The target was a DinB family protein from a Bacteroidota bacterium.

Target sequence: MKSTPLLPTEYNSYFKGYLDKVTTTSLMDSLQLGLDRTVALFESIPPEREDYRYKVGKWTPRDILQHIIDTERVFTYRALQFARGTDVVLQGFDQNEFAANSCANSRTLEDMLVEYRSVRKSTLQFAKSCSQDILVRRGVVGDSPLSVRAALYIVCGHEIHHCEIIRERYL

Starting nanobody, numbered sequentially rather than by an antibody scheme: QVQLVESGGGLVQPGGRLRLSCAASGFTFSSYDMQWYRQSPGTERELVAAIELGGYFKDYGDSVKGRFTISRDNAKTTVYLEMNSLKPEDTATYYCSAEGLRTEYWGRGTQVTVSS

A model of the two together, with the target as the first chain:
């Protein structure tokens, strides 16, 4: 059963697996619940596991948290562009290049969670400011359709995916 | 029965290209993150590329960035690795891997040899 109000035309099928993980019907509740759960989860990681890789070449928890933060910034920027602009076409981003150029593994999880909370609080205020007419506005990223609300729900589903990995592989 | 079957390996000259495929069966492919690893004799297994369950988020090892592209086709339950500008140091056995939350599957590997 679908738990988000999204039509399939509002997002590329790339994101369906993430969106299926969002179990609340309210965007604002999903964003807030995600904030509370993600912070609690990362705070629960033992200090000796903060640079742990469960397999050669896999990310550390700090890399994963940075990826969650970066993805939220990128998708909220897309949401902003589609909320404010007309006929907007945006380019994708390379998460690999972003991770490689981050300083995630030189930061404490505590410091990174300060950033995470700040970014999510900003996202919550943006989402709260959007009327229903704004939330359904669409643009294109590369060849892919994306609505304002789909971008924000993807933030929620994407972090759920990574939090599941943290729970199963890093604790 | 779970299977990951790699194909497309072979002998190629430096600067050449290959396309690896990994056909998957026996599990819900669209729920798994997929990876390519490689290993040369006397070395540790190295992550080459990773792709998340929907195909949007990708990751690459430093030595292959800009030269290799991972992709997946969930309808065909297949993951691909396009390898361009191949170098002798890319010579290795390439393994396909599928990771779920509590499960991990590996293919048997396909050999790629890059030599002049």
């Amino acid at each position: 059963m679908k738990s988000t109000p999204l039509l399939p035309t509002e997002y590329n099928s790339y994101f369906k697996g993430y969106l299926d993980k969002v179990t609340t019907t309210s965007l604002m509740d999903s964003l807030q619940l995600g904030l509370d759960r993600t912070v609690a989860l990362f705070e629960s990681i033992p200090p000796e596991r903060e640079d742990y890789r469960y397999k050669v070449g896999k990310w550390t928890p700090r890399d994963i948290l940075q990826h969650i933060i970066d993805t939220e910034r990128v998708f909220t920027y897309r949401a902003l562009q589609f909320a404010r602009g007309t006929d907007v076409v945006l380019q994708g981003f390379d998460q690999n290049e972003f991770a490689a150029n981050s300083c995630a593994n030189s930061r404490t999880l505590e410091d990174m969670l300060v950033e995470y909370r700040s970014v999510r609080k900003s996202t919550l205020q943006f989402a709260k400011s959007c009327s229903q007419d704004i939330l359904v506005r669409r643009g294109v990223v590369g060849d892919s359709p994306l609505s304002v609300r789909a971008a924000l729900y993807i933030v929620c589903g994407h972090e759920i995916h990574h939090c599941e990995i943290i729970r199963e592989r890093y604790l | 029965q779970v299977q990951l079957v790699e194909s497309g390996g072979g002998l190629v000259q430096p600067g050449g290209r290959l396309r690896l495929s990994c056909a998957a069966s026996g599990f819900t492919f669209s729920s798994y993150d997929m990876q390519w690893y490689r290993q040369s004799p006397g070395t540790e297994r190295e992550l080459v590329a990773a792709i998340e369950l929907g195909g949007y988020f990708k990751d690459y090892g430093d030595s292959v960035k800009g030269r290799f592209t991972i992709s997946r086709d969930n309808a065909k339950t297949t993951v691909y690795l396009e390898m361009n500008s191949l170098k002798p140091e890319d010579t290795a056995t390439y393994y396909c891997s599928a990771e779920g939350l509590r499960t991990e599957y590996w293919g048997r590997g396909t050999q790629v040899t890059v030599s002049s």

All structures and changes in binding described here were computed, not measured.

## Variant 1: Asp59

Replacing Asp59 with Ser in the binder's CDR2 was predicted to strengthen binding. The aspartate had hydrogen-bonded to and rested against target Trp59, whereas serine only grazed that residue and target Asn96. Shedding a charge beside the aromatic ring may have been worth more than the hydrogen bond. This variant became the current lead.

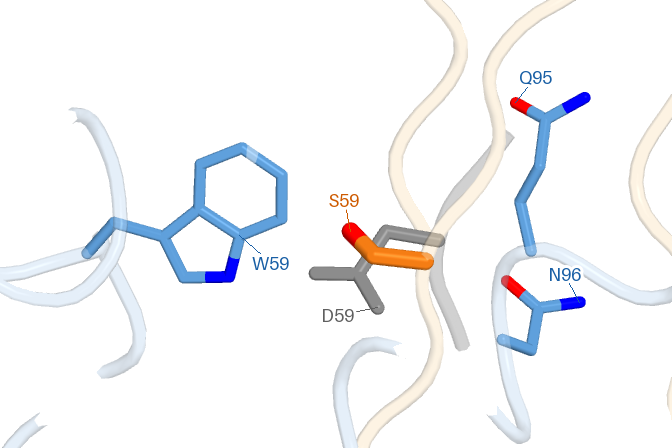
Asp59 to Ser near target Trp59, Gln95 and Asn96, with the old side chain gray, the new one orange and target residues blue. These views use one predicted model apiece and draw its polar contacts as dashes; the text counts only contacts that most of the models share.

## Variant 2: Tyr56, Ser59 and Arg102

Tyr56 to Leu and Ser59 to Ile in CDR2, with Arg102 to Ile in CDR3, ranked lower than the current lead. Leu56 still met target Phe15 and Phe75 and reached Tyr18 and His158, but gave up the tyrosine's packing with Tyr14 and Gln95 and its hydrogen bond to Arg78. Ile59 lay against target Trp59, and Ile102 touched target Glu168 without the former salt bridge. New contacts elsewhere, with target Tyr14 and Lys58, evidently did not compensate, and no single replacement could be blamed.

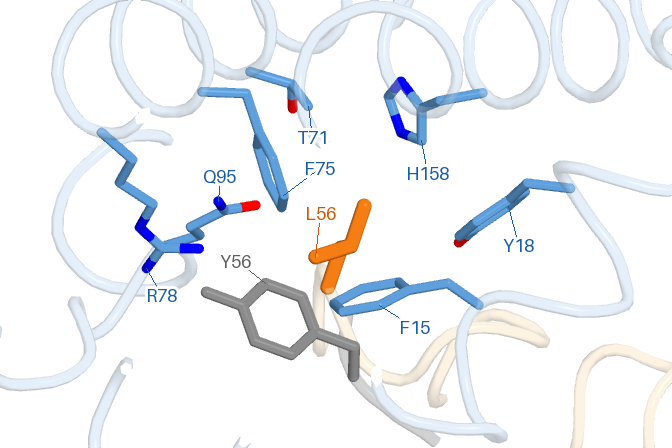
Tyr56 to Leu among target Phe15, Tyr18, Phe75, Arg78 and His158.

## Variant 3: Glu52, Tyr56 and Arg102

Predicted binding was greatly reduced by Glu52 to Asp, Tyr56 to Leu and Arg102 to Thr, and the complex could not be modelled confidently. Glu52, in CDR2, had hydrogen-bonded to target Tyr18, His67 and His162. The shorter aspartate may have fallen short of them, but the tyrosine's hydroxyl and the arginine's charge were removed at the same time.

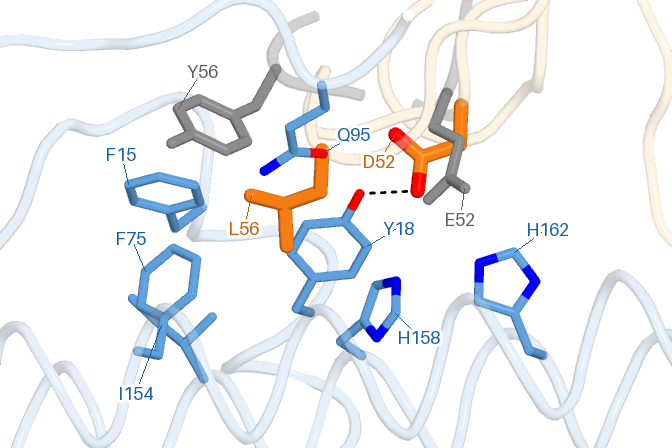
Tyr56 to Leu and Glu52 to Asp near target Phe15, Tyr18, Phe75 and His162.

## Variant 4: Tyr56, Lys58 and Leu101

Tyr56 to Phe and Lys58 to Arg in CDR2, with Leu101 to Val in CDR3, were together predicted to boost binding. Phe56 kept only the contact with target Phe15, and Arg58, like the lysine, just brushed target Gln95 and Asn96. Val101 lost target Ile165 but retained Glu164, Glu168 and a backbone hydrogen bond to Arg169.

Elsewhere, binder Asn74 gained packing and a backbone hydrogen bond with target Tyr14, and binder Glu104 formed a salt bridge with target Arg169. The gain may have come from a small shift in fit, though it could not be assigned to one replacement. All three were carried forward.

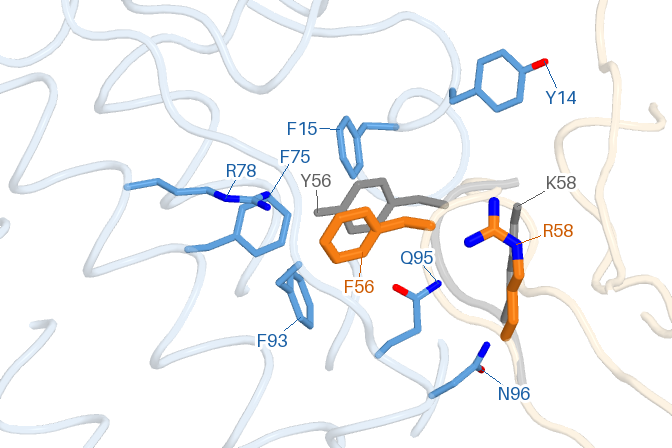
Tyr56 to Phe and Lys58 to Arg near target Tyr14, Phe15, Gln95 and Asn96.

## Variant 5: Glu52

Glu52 to Lys ranked far lower and gave no reliable pose. In the current lead, the glutamate hydrogen-bonded to target Tyr18, His67, His158 and His162. Lysine reverses the charge and cannot accept hydrogen bonds, which probably made it a poor partner for this histidine cluster.

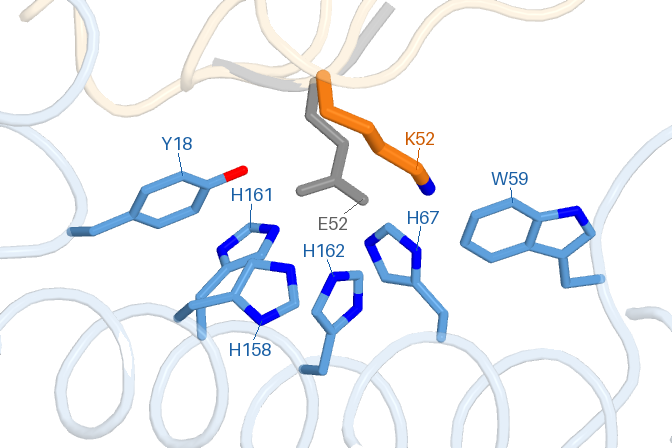
Glu52 to Lys beside target Tyr18, His67, His158 and His162.

## Variant 6: Gly55, Val101 and Arg102

Combining Gly55 to His in CDR2 with Val101 to Asp and Arg102 to Pro was predicted to weaken binding sharply, leaving the binder's placement uncertain. Gly55 had only skimmed target Tyr14, while Val101 had touched target Glu164 and Glu168 and Arg102 had paired with the latter. An aspartate might be repelled by those acids, proline might distort CDR3, and histidine might crowd CDR2, but these effects were not separated.

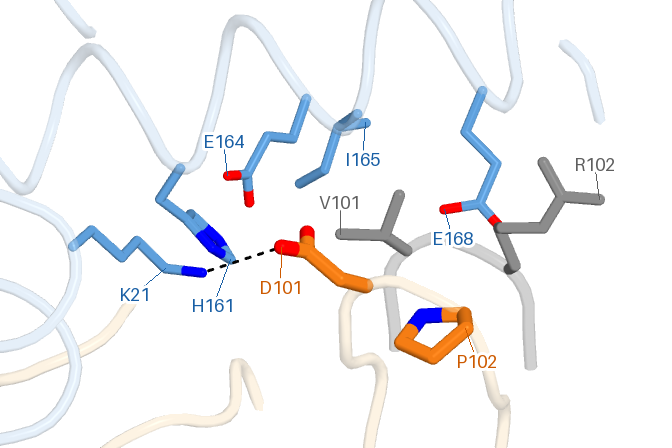
Val101 to Asp and Arg102 to Pro near target Glu164, Ile165 and Glu168.

## Variant 7: Leu53

With Leu53 to Asn in CDR2, predicted binding was much reduced, and no dependable complex emerged. Leucine had nestled against target Gly17, Tyr18 and His161. Asparagine is similar in size but polar, so this patch seemed to need a nonpolar side chain.

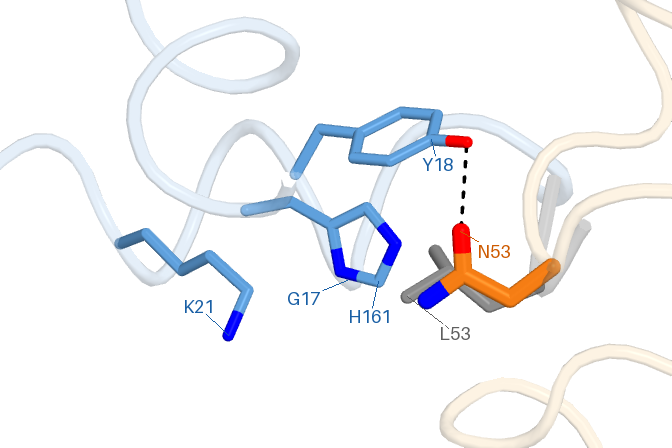
Leu53 to Asn near target Gly17, Tyr18 and His161.

## Variant 8: Ser59

Ser59 to Asp, restoring the starting residue, ranked far below the current lead. The serine had by now settled against target Trp59. Aspartate hydrogen-bonded to that residue again, while binder Asn74 lost its backbone hydrogen bond to target Tyr14. As in variant 1, the small neutral side chain was preferred, perhaps because a carboxylate is costly to remove from water.

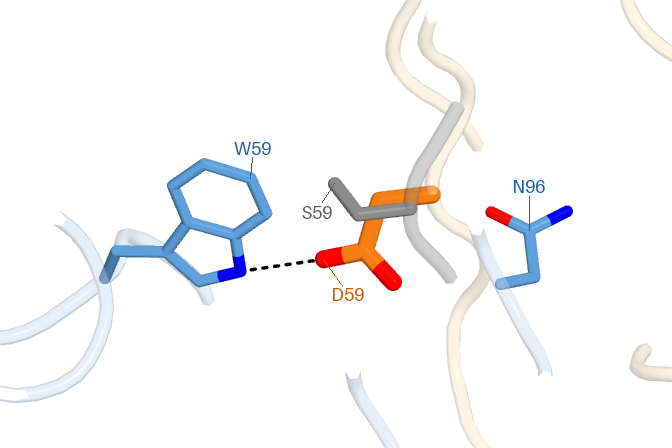
Ser59 to Asp beside target Trp59 and Asn96.

## Variant 9: Arg102

Predicted binding was improved by Arg102 to Gly. The arginine's packing and salt bridge with target Glu168 gave way to a backbone hydrogen bond with the same residue. Binder Gly100 and Val101 lost their backbone bonds to target Arg169, and Val101 also left Glu168. These contacts did not explain the gain, although glycine may have let CDR3 adopt a less strained shape. This variant became the current lead.

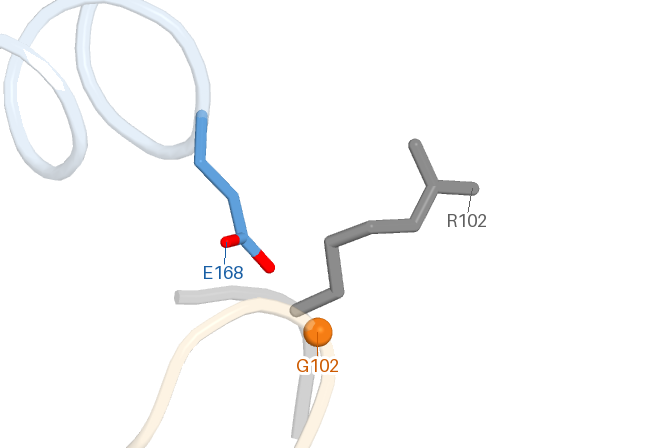
Arg102 to Gly next to target Glu168.

## Variant 10: Leu53, Gly55 and Ser59

Leu53 to Gly, Gly55 to Asn and Ser59 to Thr were predicted to diminish binding severely, with no trustworthy pose. Removing the leucine's cover over target Gly17, Tyr18 and His161 was a plausible cause. However, the added bulk near target Tyr14 and Trp59 could also have contributed.

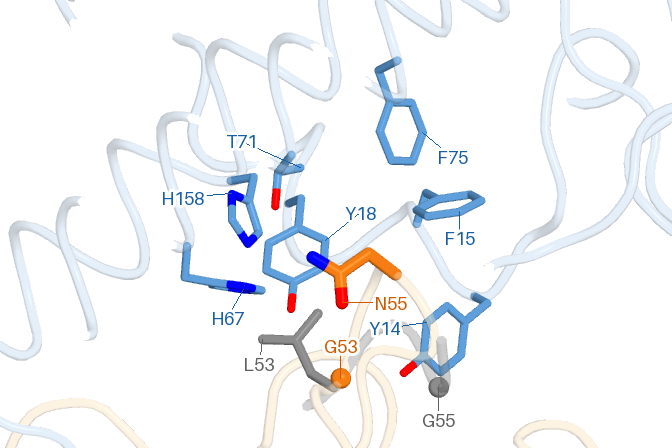
Leu53 to Gly and Gly55 to Asn near target Tyr14, Phe15 and Tyr18.

## Variant 11: Phe57

Phe57 to Arg in CDR2 ranked far lower, and the binder could not be placed with confidence. The ring had sat among target His67, Thr71, Phe75, Gln95 and His158. Arginine probably matched that pocket poorly in shape and brought a charge that was hard to bury.

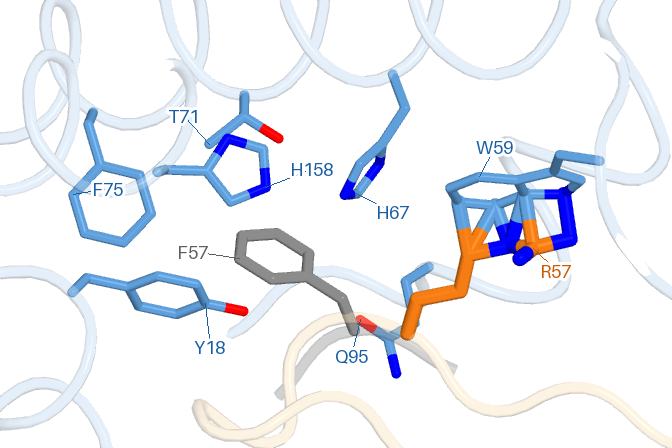
Phe57 to Arg among target His67, Thr71, Phe75, Gln95 and His158.

## Variant 12: Glu52

Glu52 to Val was predicted to weaken binding greatly and yielded no convincing complex. Valine's short, nonpolar side chain cannot reproduce the glutamate's hydrogen bonds to target Tyr18 and the histidines, which likely left them without a partner.

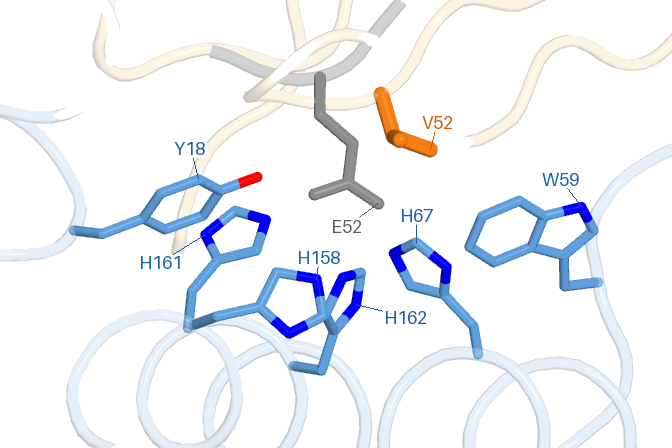
Glu52 to Val beside target Tyr18, His67, His158 and His162.

## Variant 13: Glu52

Glu52 to Asp, this time alone, ranked far lower and produced no reliable pose. The charge was retained on a side chain one carbon shorter, suggesting that reach mattered for bonding to target Tyr18 and the histidines. This replacement may have been enough to account for variant 3.

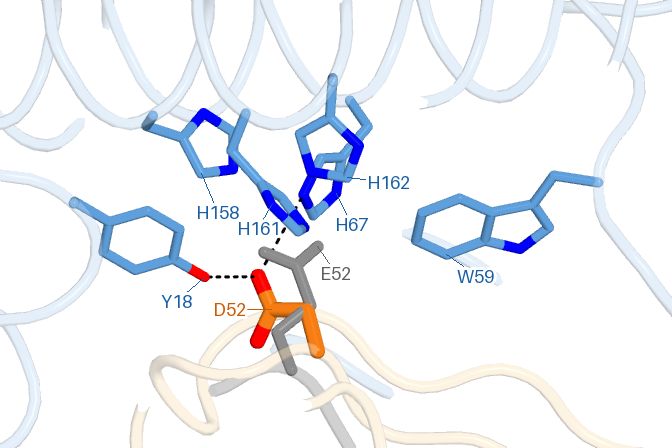
Glu52 to Asp beside target Tyr18, His67, His158 and His162.

## Variant 14: Gln35

Changing Gln35 to Tyr in CDR1 was predicted to diminish binding. Glutamine had made only glancing contact with target Lys58, whereas tyrosine pressed against it. Binder Tyr37 also gained packing and a hydrogen bond with that lysine, and binder Ser59 gained a backbone hydrogen bond to target Asn96. The added contacts left the decline unexplained.

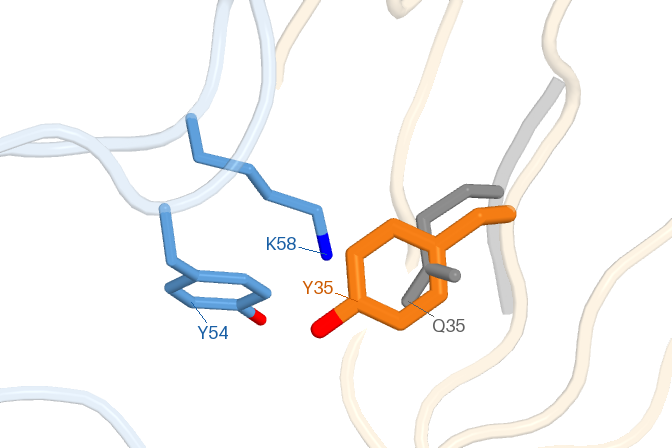
Gln35 to Tyr near target Tyr54 and Lys58.

## Variant 15: Phe57

Predicted binding was sharply reduced by Phe57 to Tyr, and the pose became uncertain. Only a hydroxyl was added, so the pocket around target His67, Thr71, Phe75, Gln95 and His158 apparently had little room or tolerance for a polar tip.

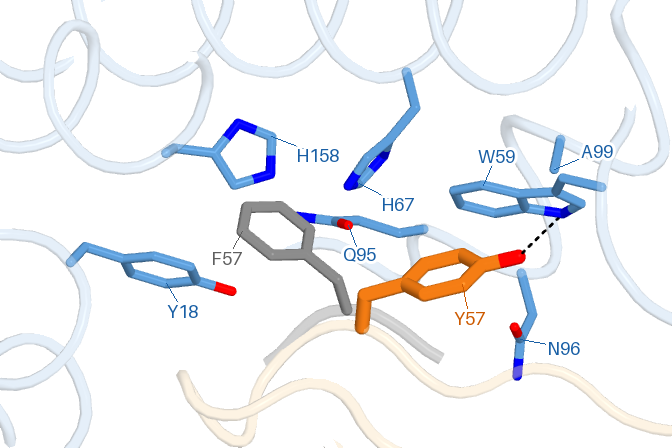
Phe57 to Tyr near target Tyr18, Trp59, His67, Gln95 and His158.

## Variant 16: Leu53

Leu53 to Phe ranked far below the current lead, without a dependable model of the complex. Being hydrophobic was evidently not enough. The rigid ring was probably too large for leucine's place against target Gly17, Tyr18 and His161.

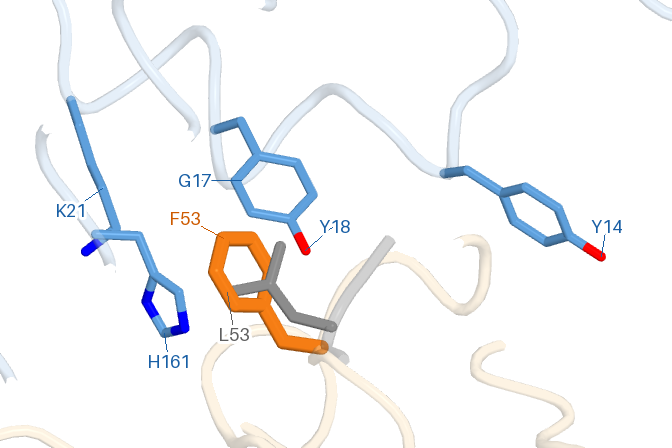
Leu53 to Phe near target Gly17, Tyr18, Lys21 and His161.

## Variant 17: Leu53

Leu53 to Tyr was predicted to weaken binding markedly, again with no confident placement. Together with the asparagine and phenylalanine variants, it suggested that the patch at target Gly17, Tyr18 and His161 selected for both leucine's shape and its nonpolar character.

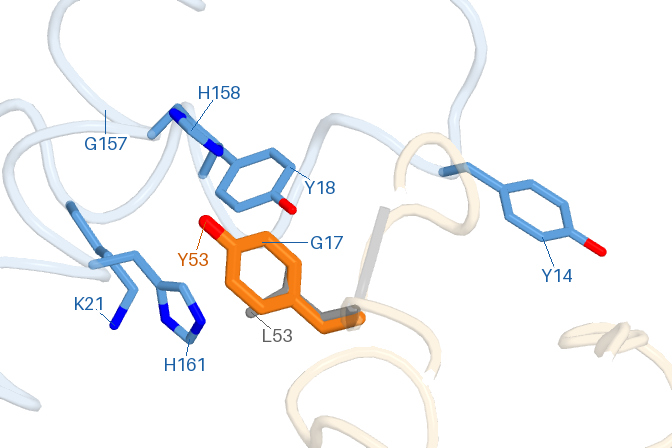
Leu53 to Tyr, laid onto the earlier design's pose, near target Gly17, Tyr18 and His161.

## Variant 18: Glu52

Glu52 to Gln ranked far lower. Glutamine kept the hydrogen bonds to target Tyr18, His67 and His162 but lost the one to His158. Elsewhere, binder Gln35 gained packing with target Lys58, and binder Phe57 a backbone hydrogen bond to target Gln95. Since length and most bonds were preserved, the missing negative charge was the likeliest cause.

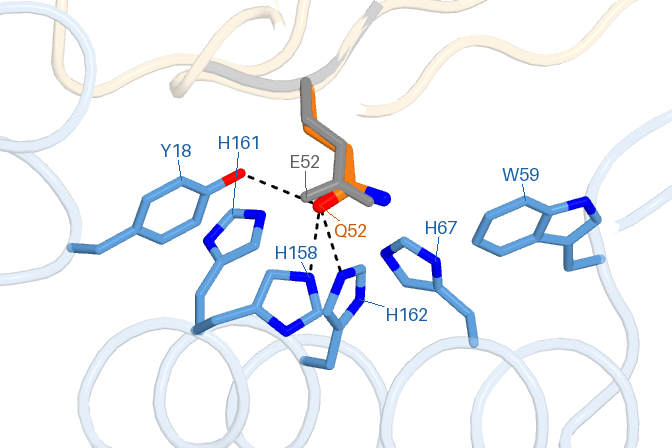
Glu52 to Gln beside target Tyr18, His67, His158 and His162.

## The final design

Variant 9 was the best overall, carrying Tyr56 to Phe, Lys58 to Arg, Asp59 to Ser, Leu101 to Val and Arg102 to Gly. It ranked far higher than the starting nanobody, and its interface was predicted with moderate confidence.

Final sequence: QVQLVESGGGLVQPGGRLRLSCAASGFTFSSYDMQWYRQSPGTERELVAAIELGGFFRSYGDSVKGRFTISRDNAKTTVYLEMNSLKPEDTATYYCSAEGVGTEYWGRGTQVTVSS

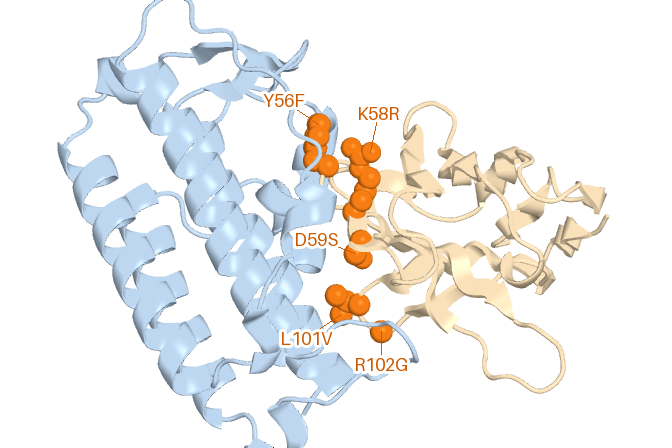
The final complex, with the target pale blue, the binder pale orange and side chains that differ from the start as orange spheres.

## What the predictions favored

The predictions depended most clearly on three CDR2 residues. Position 52 needed glutamate's charge and reach toward target Tyr18, His67, His158 and His162. Position 53 needed a medium, nonpolar leucine against target Gly17, Tyr18 and His161. Position 57 needed an unsubstituted phenyl ring in the pocket by target Thr71 and Phe75. Even conservative replacements at these positions were heavily penalized.

Gains came around that core. Serine was favored over aspartate at 59, facing target Trp59, and glycine over arginine at 102, facing target Glu168. Phe56, Arg58 and Val101 were supported only as a group. Binder Glu99 and Glu104 supplied salt bridges to target Lys55, Lys58 and Arg169 between them, and framework Tyr37, Leu47 and Trp106 covered the target loop from Lys55 to Lys58, but none was varied.

The predictions argued against a shorter, neutral or positive side chain at 52, a polar or aromatic one at 53, added polarity at 57, aspartate at 59 and tyrosine at 35, even where a replacement brought extra contacts.